Target sequence: MEKKVTQDMIIADIIAQNPLAVDALMECGMGCITCPASQGESLAEASQVHGLDPEDVEAYVNRYLELVQP

Starting nanobody (VHH) sequence: DVQLVESGGGLVQPGGSLRLSCAASGRTSSIFMMGWFRQAPGKEREFIGAIASRSGNIYYALSEKGRFTISRDNSKNTLYLQMNSLRPEDTAVYYCAAIVFEPHSPDGVKDYWGQGTLVTVSS

Predicted starting complex, target first:
């Protein structure tokens, strides 16, 4: 299956293209994902700031979107 | 590991109501999302709705017409599906699923599925 989100994508673009991803990202512990400081970061950069493996966050977000937006 | 057990299925008349339960056990603190799906004979599995574990936000499939309500108990280990105004086309096996996220594990992200509970809506 093609991924909807990759770790190189900028957070603002992920949210714009996949609005339901906001809840998945907040569940991973990125509680301030919508604030201005986070909007210009890649998913990988944001993940690392929060002490998370970017590959795991990417996998979770994509699995979440697959289940709720088949 | 996480185990999911559905219950509450059965035979019900059209127009009736039924409440399904999904009991989660095992490493339930790692569950990030739980949801309900169904599969009618000869059809693909269909998403009904889900709850995000930490926020408690509930999401329903776009095709959902408001007859089904998702909730969970105070312990957050049991997910419910209240089905009202049931129709014969609601006949299906109903599945509970969970996404587990363990960011410091080699497996990282994994989903678990129950065995399903049969709902038959017929006169």
């Amino acid at each position: 299956m093609e991924k909807k989100v990759t770790q190189d994508m900028i957070i603002a673009d992920i949210i714009a293209q996949n609005p339901l991803a906001v809840d998945a990202l907040m569940e991973c512990g990125m509680g301030c994902i919508t604030c201005p400081a986070s909007q210009g970061e890649s998913l990988a950069e944001a993940s690392q700031v929060h002490g998370l493996d970017p590959e795991d966050v990417e996998a979770y977000v994509n699995r979440y979107l697959e289940l709720v937006q088949p | 590991d996480v185990q999911l057990v559905e219950s509450g299925g059965g035979l019900v008349q059209p127009g009736g109501s039924l409440r399904l339960s999904c009991a989660a056990s095992g490493r339930t603190s790692s569950i990030f999302m739980m949801g309900w799906f169904r599969q009618a004979p000869g059809k693909e599995r269909e998403f009904i709705g889900a709850i995000a574990s930490r926020s408690g936000n509930i999401y329903y499939a776009l095709s959902e017409k408001g007859r089904f309500t998702i909730s969970r108990d105070n312990s957050k280990n049991t997910l419910y599906l209240q089905m009202n105004s049931l129709r014969p086309e609601d006949t299906a096996v109903y599945y509970c699923a969970a996404i587990v996220f363990e960011p410091h594990s080699p497996d990282g992200v994994k989903d678990y599925w129950g065995q399903g509970t049969l709902v038959t809506v017929s006169s």

The target was a hybrid cluster protein-associated redox disulfide domain-containing protein from the Terrabacteria group. The site was mostly helical, combining aromatic and aliphatic residues (Tyr60, Tyr64, Leu67, Val68) with charged ones (Asp23, Glu27, Asp56, Arg63), and it took in a loop around Gly51 and Leu52.

Numbering is sequential along each chain and follows no antibody scheme. All structures and binding effects here were computed, and experiments would be needed to confirm them.

## Candidate 1: Met33Leu

Met33Leu exchanged a flexible CDR1 side chain for a branched one of similar size. The starting design could not be placed reliably on the target, so none of its residues, Met33 included, had assignable contacts. The candidate ranked about level with the start and was not kept. Its placement remained uncertain too.

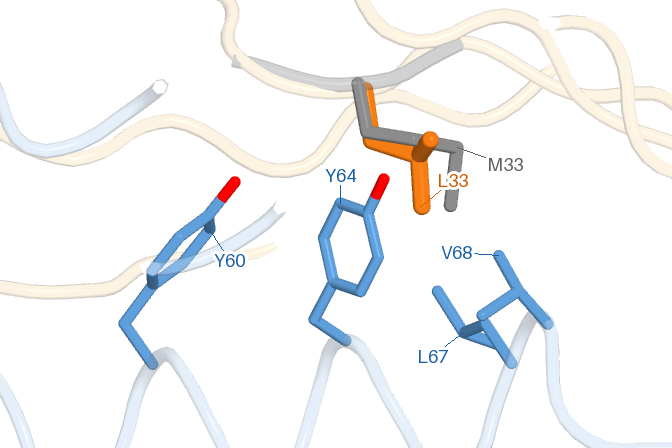
Met33Leu near target Tyr60, Tyr64, Leu67 and Val68, with the old side chain gray, the new one orange and target residues blue. Each close-up shows one of several predicted models, with close polar atoms joined by dashes; the text goes by what most predictions agree on, which may be fewer bonds.

## Candidate 2: Phe32Leu + Arg54Tyr

This pair removed an aromatic ring from CDR1 and replaced a positive charge in CDR2 with a phenol. Predicted affinity was lower than for the start. No dependable pose emerged, and the loss could not be assigned to either substitution.

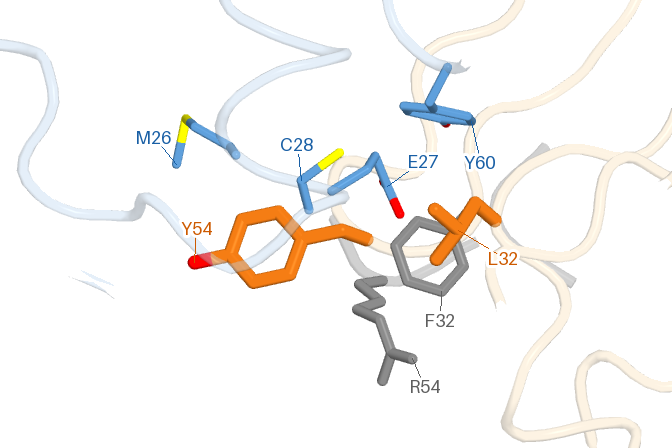
Phe32Leu + Arg54Tyr beside target Met26, Glu27, Cys28 and Tyr60.

## Candidate 3: Phe32Tyr

Phe32Tyr kept the CDR1 ring and added a hydroxyl. The ranking was essentially unchanged, leaving the start as the best design so far. Tyr32 rested against target Glu27 and Tyr60, which suggested that an aromatic ring could be accommodated here but that the hydroxyl added little.

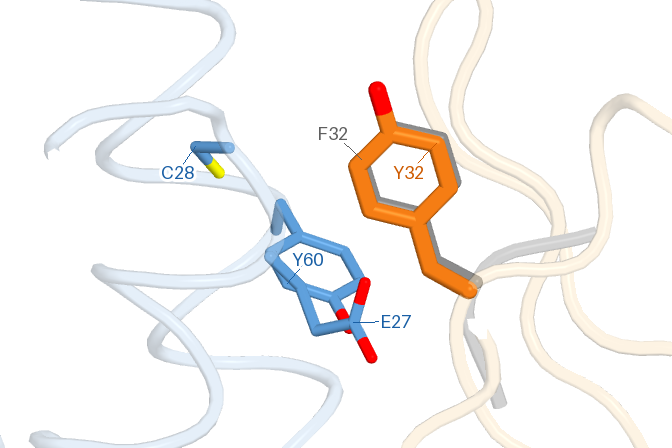
Phe32Tyr with target Glu27, Cys28 and Tyr60.

## Candidate 4: Val109Gln

In CDR3, Val109Gln put a longer, polar amide in place of a compact hydrophobic group. The modelled interaction got weaker than that of the start. The binding geometry stayed unresolved, so no contact explained the decline.

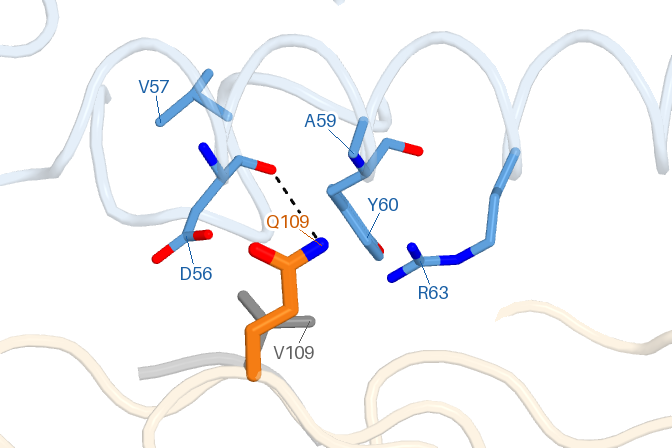
Val109Gln near target Asp56, Ala59, Tyr60 and Arg63, with the old binder laid onto the new pose.

## Candidate 5: Met33Val

Met33Val shortened the CDR1 side chain and branched it next to the backbone. It ranked lower than the start and gave no trustworthy pose. Since leucine had been tolerated, the position may have needed more reach than valine offered.

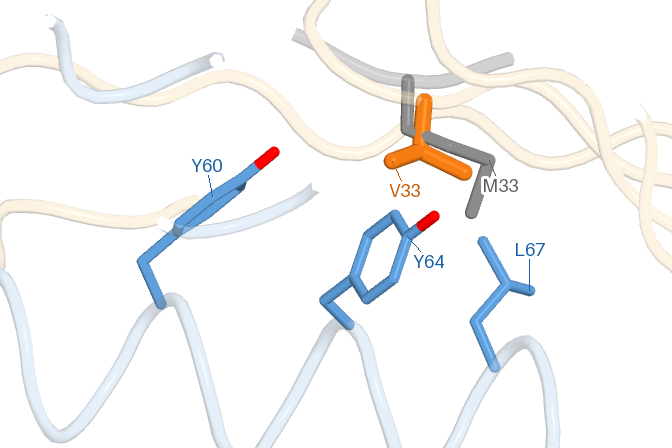
Met33Val alongside target Tyr60, Tyr64 and Leu67.

## Candidate 6: Arg54Gly + Asp111Thr

These substitutions removed a positive charge from CDR2 and a negative charge from CDR3. Predicted affinity fell below that of the start. Lost charge interactions or a looser backbone at the glycine could have contributed, but the complex was too uncertain to tell.

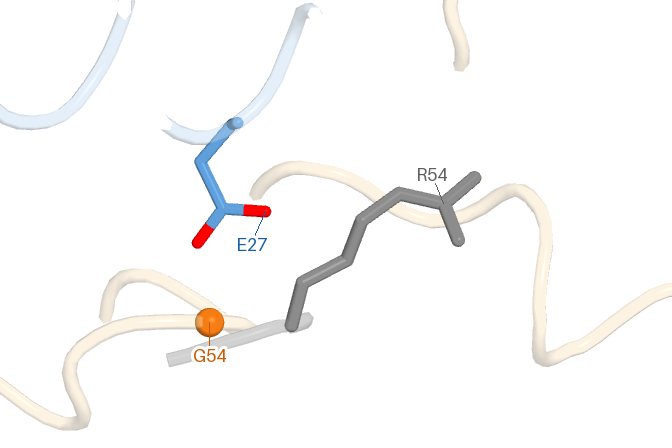
Arg54Gly near target Glu27.

## Candidate 7: Glu102His

Glu102His replaced a CDR3 carboxylate with a mostly neutral imidazole. It made no appreciable difference to the ranking, and the start was retained. The pose was still undefined, so shedding this negative charge brought no evident benefit despite the site's acidic residues.

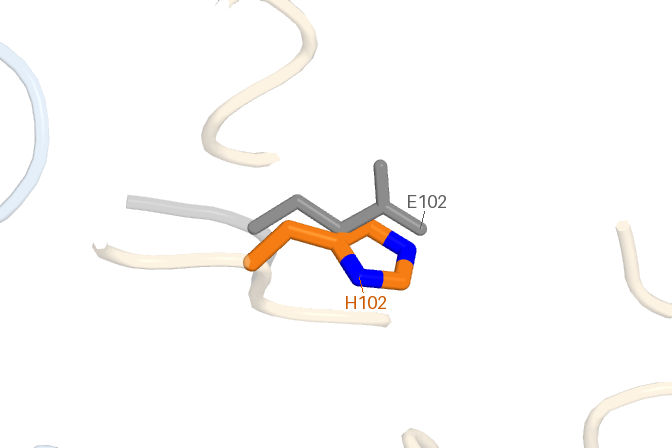
Glu102His, with no target residue close enough to be drawn.

## Candidate 8: Arg54Lys + Asp111Lys

Arg54Lys preserved the positive charge in CDR2, while Asp111Lys reversed a charge in CDR3. Together they ranked lower than the start. The reversal was the more drastic change chemically, but without a settled pose or separate variants, neither could be singled out.

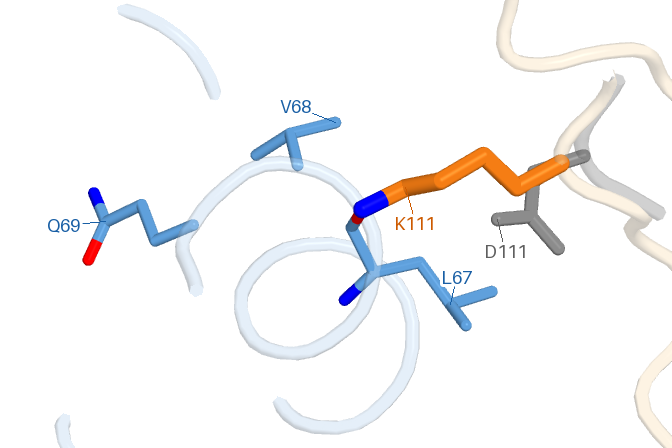
Asp111Lys near target Leu67, Val68 and Gln69, with the old binder laid onto the new pose.

## Candidate 9: Ser105Arg

Ser105Arg introduced a long, positive side chain into CDR3. Predicted affinity stayed near the starting level, and the substitution was dropped. Arg105 found no lasting partner on the target, which probably explained why its charge mattered so little.

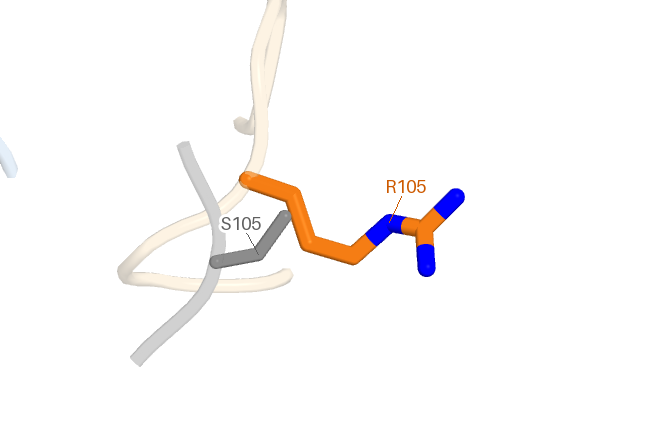
Ser105Arg, with no target residue within drawing range.

## Candidate 10: Ser55Lys

Ser55Lys swapped a small CDR2 hydroxyl side chain for a long, charged one. Relative to the start, the modelled interaction weakened. No reliable contacts were available to show whether size, charge or loop shape was responsible.

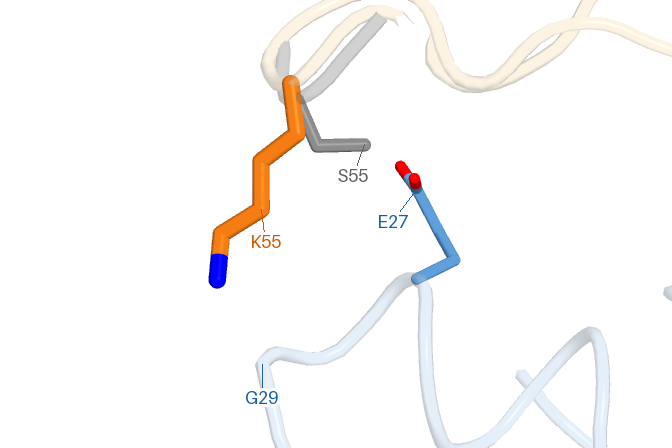
Ser55Lys near target Glu27 and Gly29, with the old binder laid onto the new pose.

## Candidate 11: Ala52Ser

Ala52Ser added a hydroxyl to a small CDR2 residue. The candidate ranked about the same as the start and was not carried forward. Ser52 lay against target Glu27 and hydrogen-bonded to Tyr64. The cost of stripping water from the hydroxyl may have offset that bond.

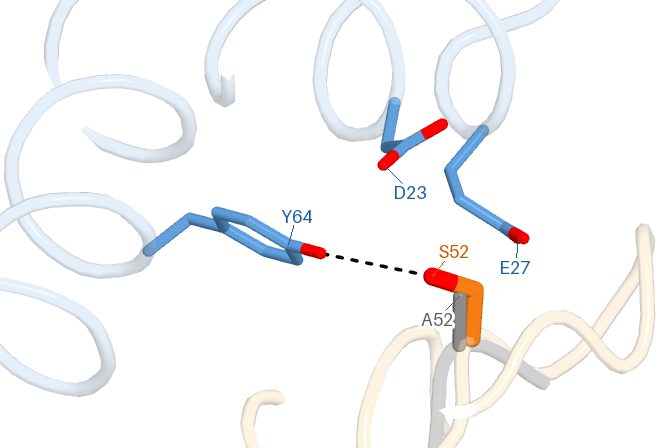
Ala52Ser with target Asp23, Glu27 and Tyr64.

## Candidate 12: Asp111Tyr

Asp111Tyr, on its own, replaced the short CDR3 acid with a bulky aromatic residue. Predicted affinity was lower than for the start. Although the pose was unclear, the result agreed with candidates 6 and 8 and suggested that the aspartate's charge or small size was useful.

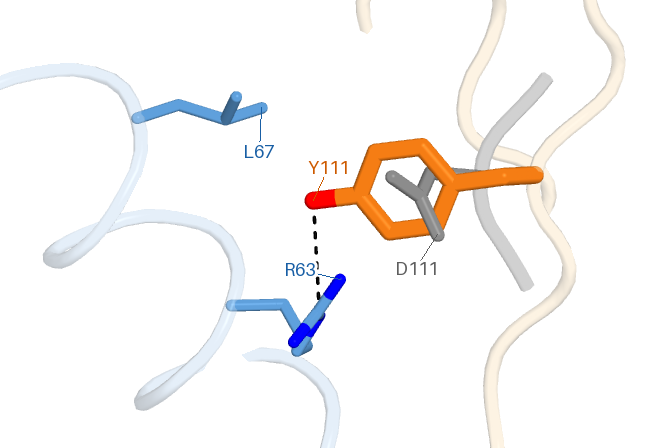
Asp111Tyr beside target Arg63 and Leu67.

## Candidate 13: Met33Leu + Ile99Phe

Met33Leu returned alongside Ile99Phe, which put an aromatic ring near the base of CDR3. Neither old residue had defined contacts. The pair ranked far higher than the start and became the best design so far.

The nanobody now had a defined pose, with Leu33 against target Leu67 and Val68, and Phe99 also against Leu67. Covering this hydrophobic stretch of helix plausibly anchored it. Because Met33Leu alone had been neutral, the gain pointed to Phe99, although whether the ring needed Leu33 as a partner was not tested.

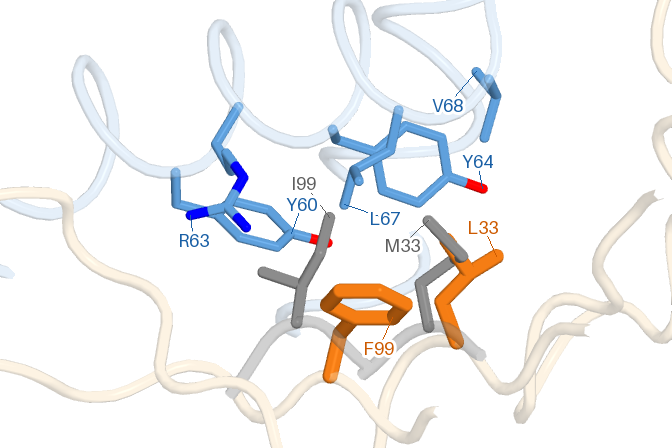
Met33Leu + Ile99Phe with target Tyr60, Arg63, Tyr64, Leu67 and Val68.

## Candidate 14: Val109Tyr

Val109Tyr enlarged a CDR3 residue that had contacted target Tyr60 and Arg63. The modelled interaction was about as strong as in candidate 13, which was retained. Tyr109 met target Ala59 and Arg63, and binder Leu33 picked up target Tyr64. The ring seemed to trade one packing partner for another without net benefit.

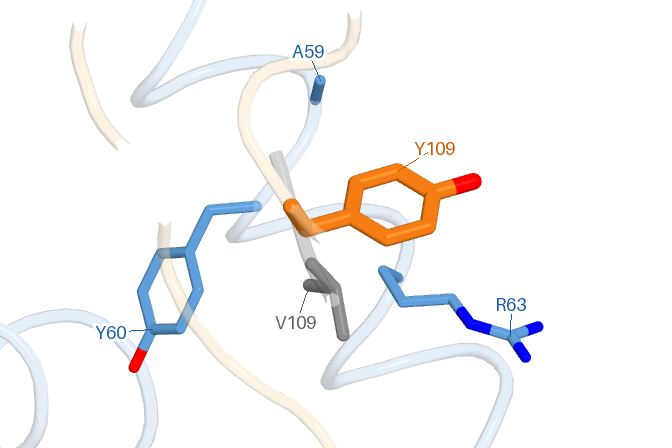
Val109Tyr near target Ala59, Tyr60 and Arg63.

## Candidate 15: Val109Asp

Val109Asp placed a negative charge where valine had touched target Tyr60 and Arg63. Predicted affinity was higher than for candidate 13, making this the best design so far.

The contacts did not readily explain the gain. Asp109 had no persistent partner, and although binder Leu33 gained target Tyr64, the binder lost packing from Ala52 to Glu27 and from Phe101 to Leu52, along with the His104 backbone hydrogen bond to Asp56. Longer-range attraction to target Arg63, unavailable to neutral glutamine or tyrosine, was one possibility.

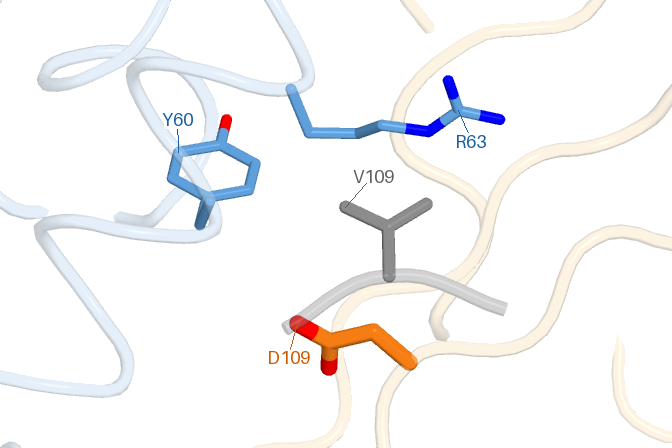
Val109Asp with target Tyr60 and Arg63.

## Candidate 16: Asn57Gly + Asp111Glu

Asn57Gly removed a CDR2 side chain that only grazed target Asp23, and Asp111Glu lengthened the acid that formed a salt bridge with target Arg63. The candidate ranked far lower than candidate 15 and could no longer be placed with confidence. The longer acid may have misaligned the bridge, or glycine may have loosened CDR2.

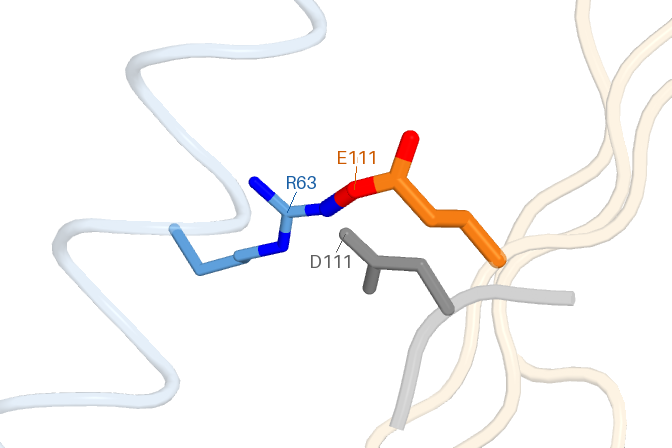
Asp111Glu near target Arg63.

## Candidate 17: His104Ile + Asp111Trp

Both substitutions made CDR3 more hydrophobic. His104 had made marginal contact with target Gly51 and Leu52, while Asp111 had paired with Arg63. The modelled interaction got much weaker than in candidate 15, and the pose became uncertain. Tryptophan cannot form that salt bridge, a likely cost, though isoleucine may also have contributed.

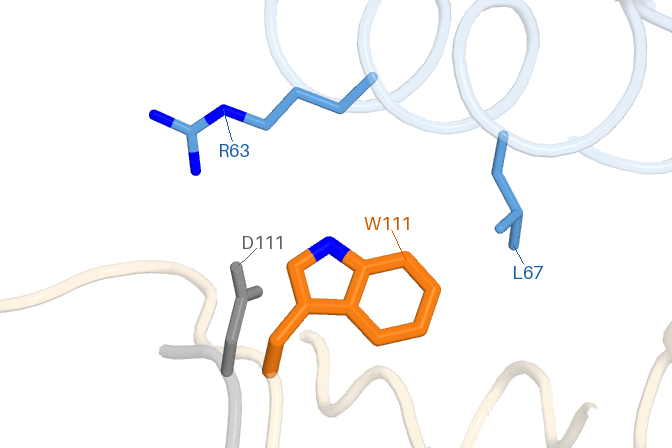
Asp111Trp beside target Arg63 and Leu67.

## Candidate 18: Phe32His + Ala52Phe

Phe32His put a more polar ring where phenylalanine had nestled against target Tyr60, Tyr64 and Leu67. Ala52Phe added bulk where alanine had brushed target Glu27 and Tyr64. Predicted affinity dropped far below that of candidate 15, and no convincing pose remained. Poorer hydrophobic packing at position 32, crowding at 52, or both could account for this.

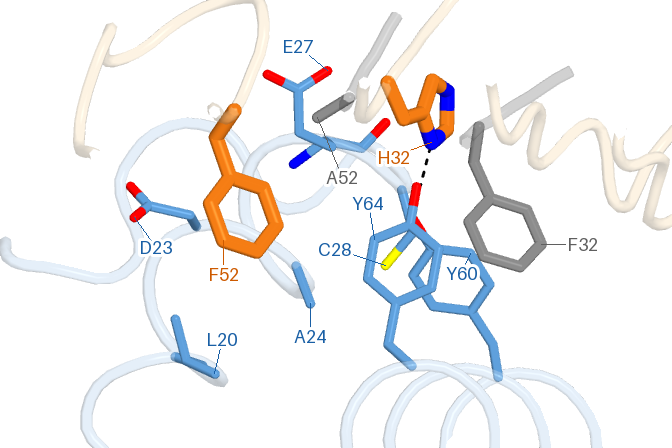
Phe32His + Ala52Phe among target residues including Asp23, Glu27, Tyr60 and Tyr64.

## Candidate 19: Gly108Pro + Asp109Val

Gly108Pro constrained the CDR3 backbone, and Asp109Val restored the original valine. Neither outgoing residue had consistently touched the target. The pair ranked far higher than candidate 15 and was kept.

Pro108 settled against target Asp56, and Val109 against Ala59, Tyr60 and Arg63. Binder His104 gained packing with target Leu52 and a hydrogen bond to the Gly51 backbone, while its own backbone again bonded to Asp56. Proline probably held the loop in a shape that fitted the site. It was also the only difference from the lower-ranked candidate 13, which supported crediting it with the gain.

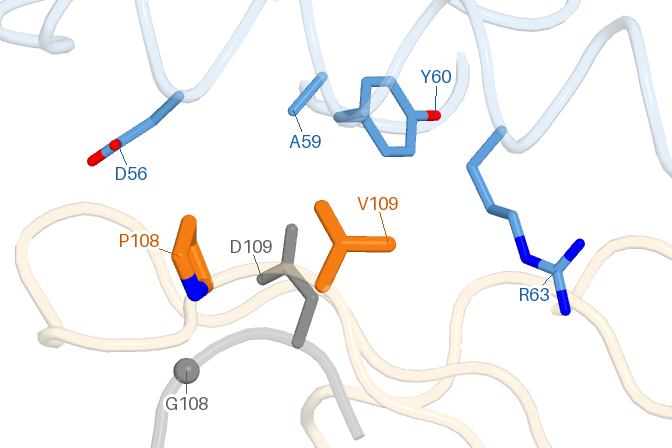
Gly108Pro + Asp109Val with target Asp56, Ala59, Tyr60 and Arg63.

## The best design overall

Candidate 19 was the best design, carrying Met33Leu + Ile99Phe + Gly108Pro relative to the start. It ranked far higher than the start and had a confidently predicted interface.

Final sequence: DVQLVESGGGLVQPGGSLRLSCAASGRTSSIFLMGWFRQAPGKEREFIGAIASRSGNIYYALSEKGRFTISRDNSKNTLYLQMNSLRPEDTAVYYCAAFVFEPHSPDPVKDYWGQGTLVTVSS

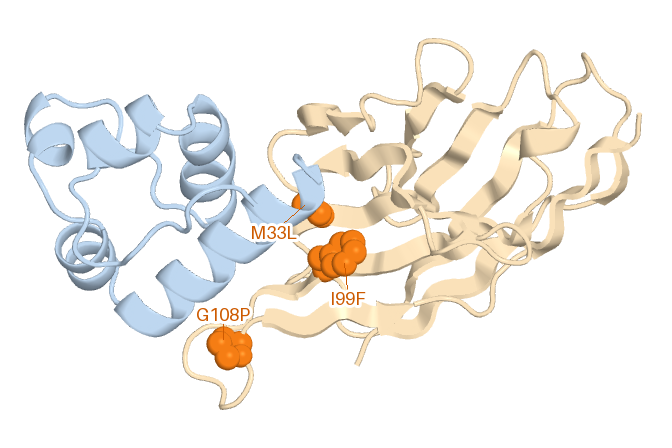
The final complex, with the target pale blue, the binder pale orange and side chains that differ from the start as orange spheres.

## What the predictions favored

The predictions favored hydrophobic cover for the target helix bearing Tyr60, Tyr64, Leu67 and Val68. The binder supplied it with aromatic rings at 32 and 99 and leucine at 33, all converging on Leu67. Binder Phe101 extended the packing across target Cys28, Asp56, Val57 and Tyr60, and framework Phe47 met target Pro70. In CDR3, proline at 108 beside valine at 109 was the best combination tried, with Pro103 and His104 reaching the target loop at Leu52.

Polar contacts completed the modelled interface. The backbone of binder residues 53 to 55 hydrogen-bonded to target Glu27, and binder Tyr59, never varied, bonded to target Asp23 and Tyr64. Aspartate was favored at 111, opposite target Arg63. Every candidate that replaced it ranked lower, although only tyrosine was tested alone.

On the starting design, the predictions disfavored valine at 33, lysine at 55 and glutamine at 109, and added positive charge never helped. Leucine or histidine at 32, bulk at 52, glycine at 57, isoleucine at 104 and replacements of Arg54 also looked worth avoiding, with less certainty because each came paired with another substitution.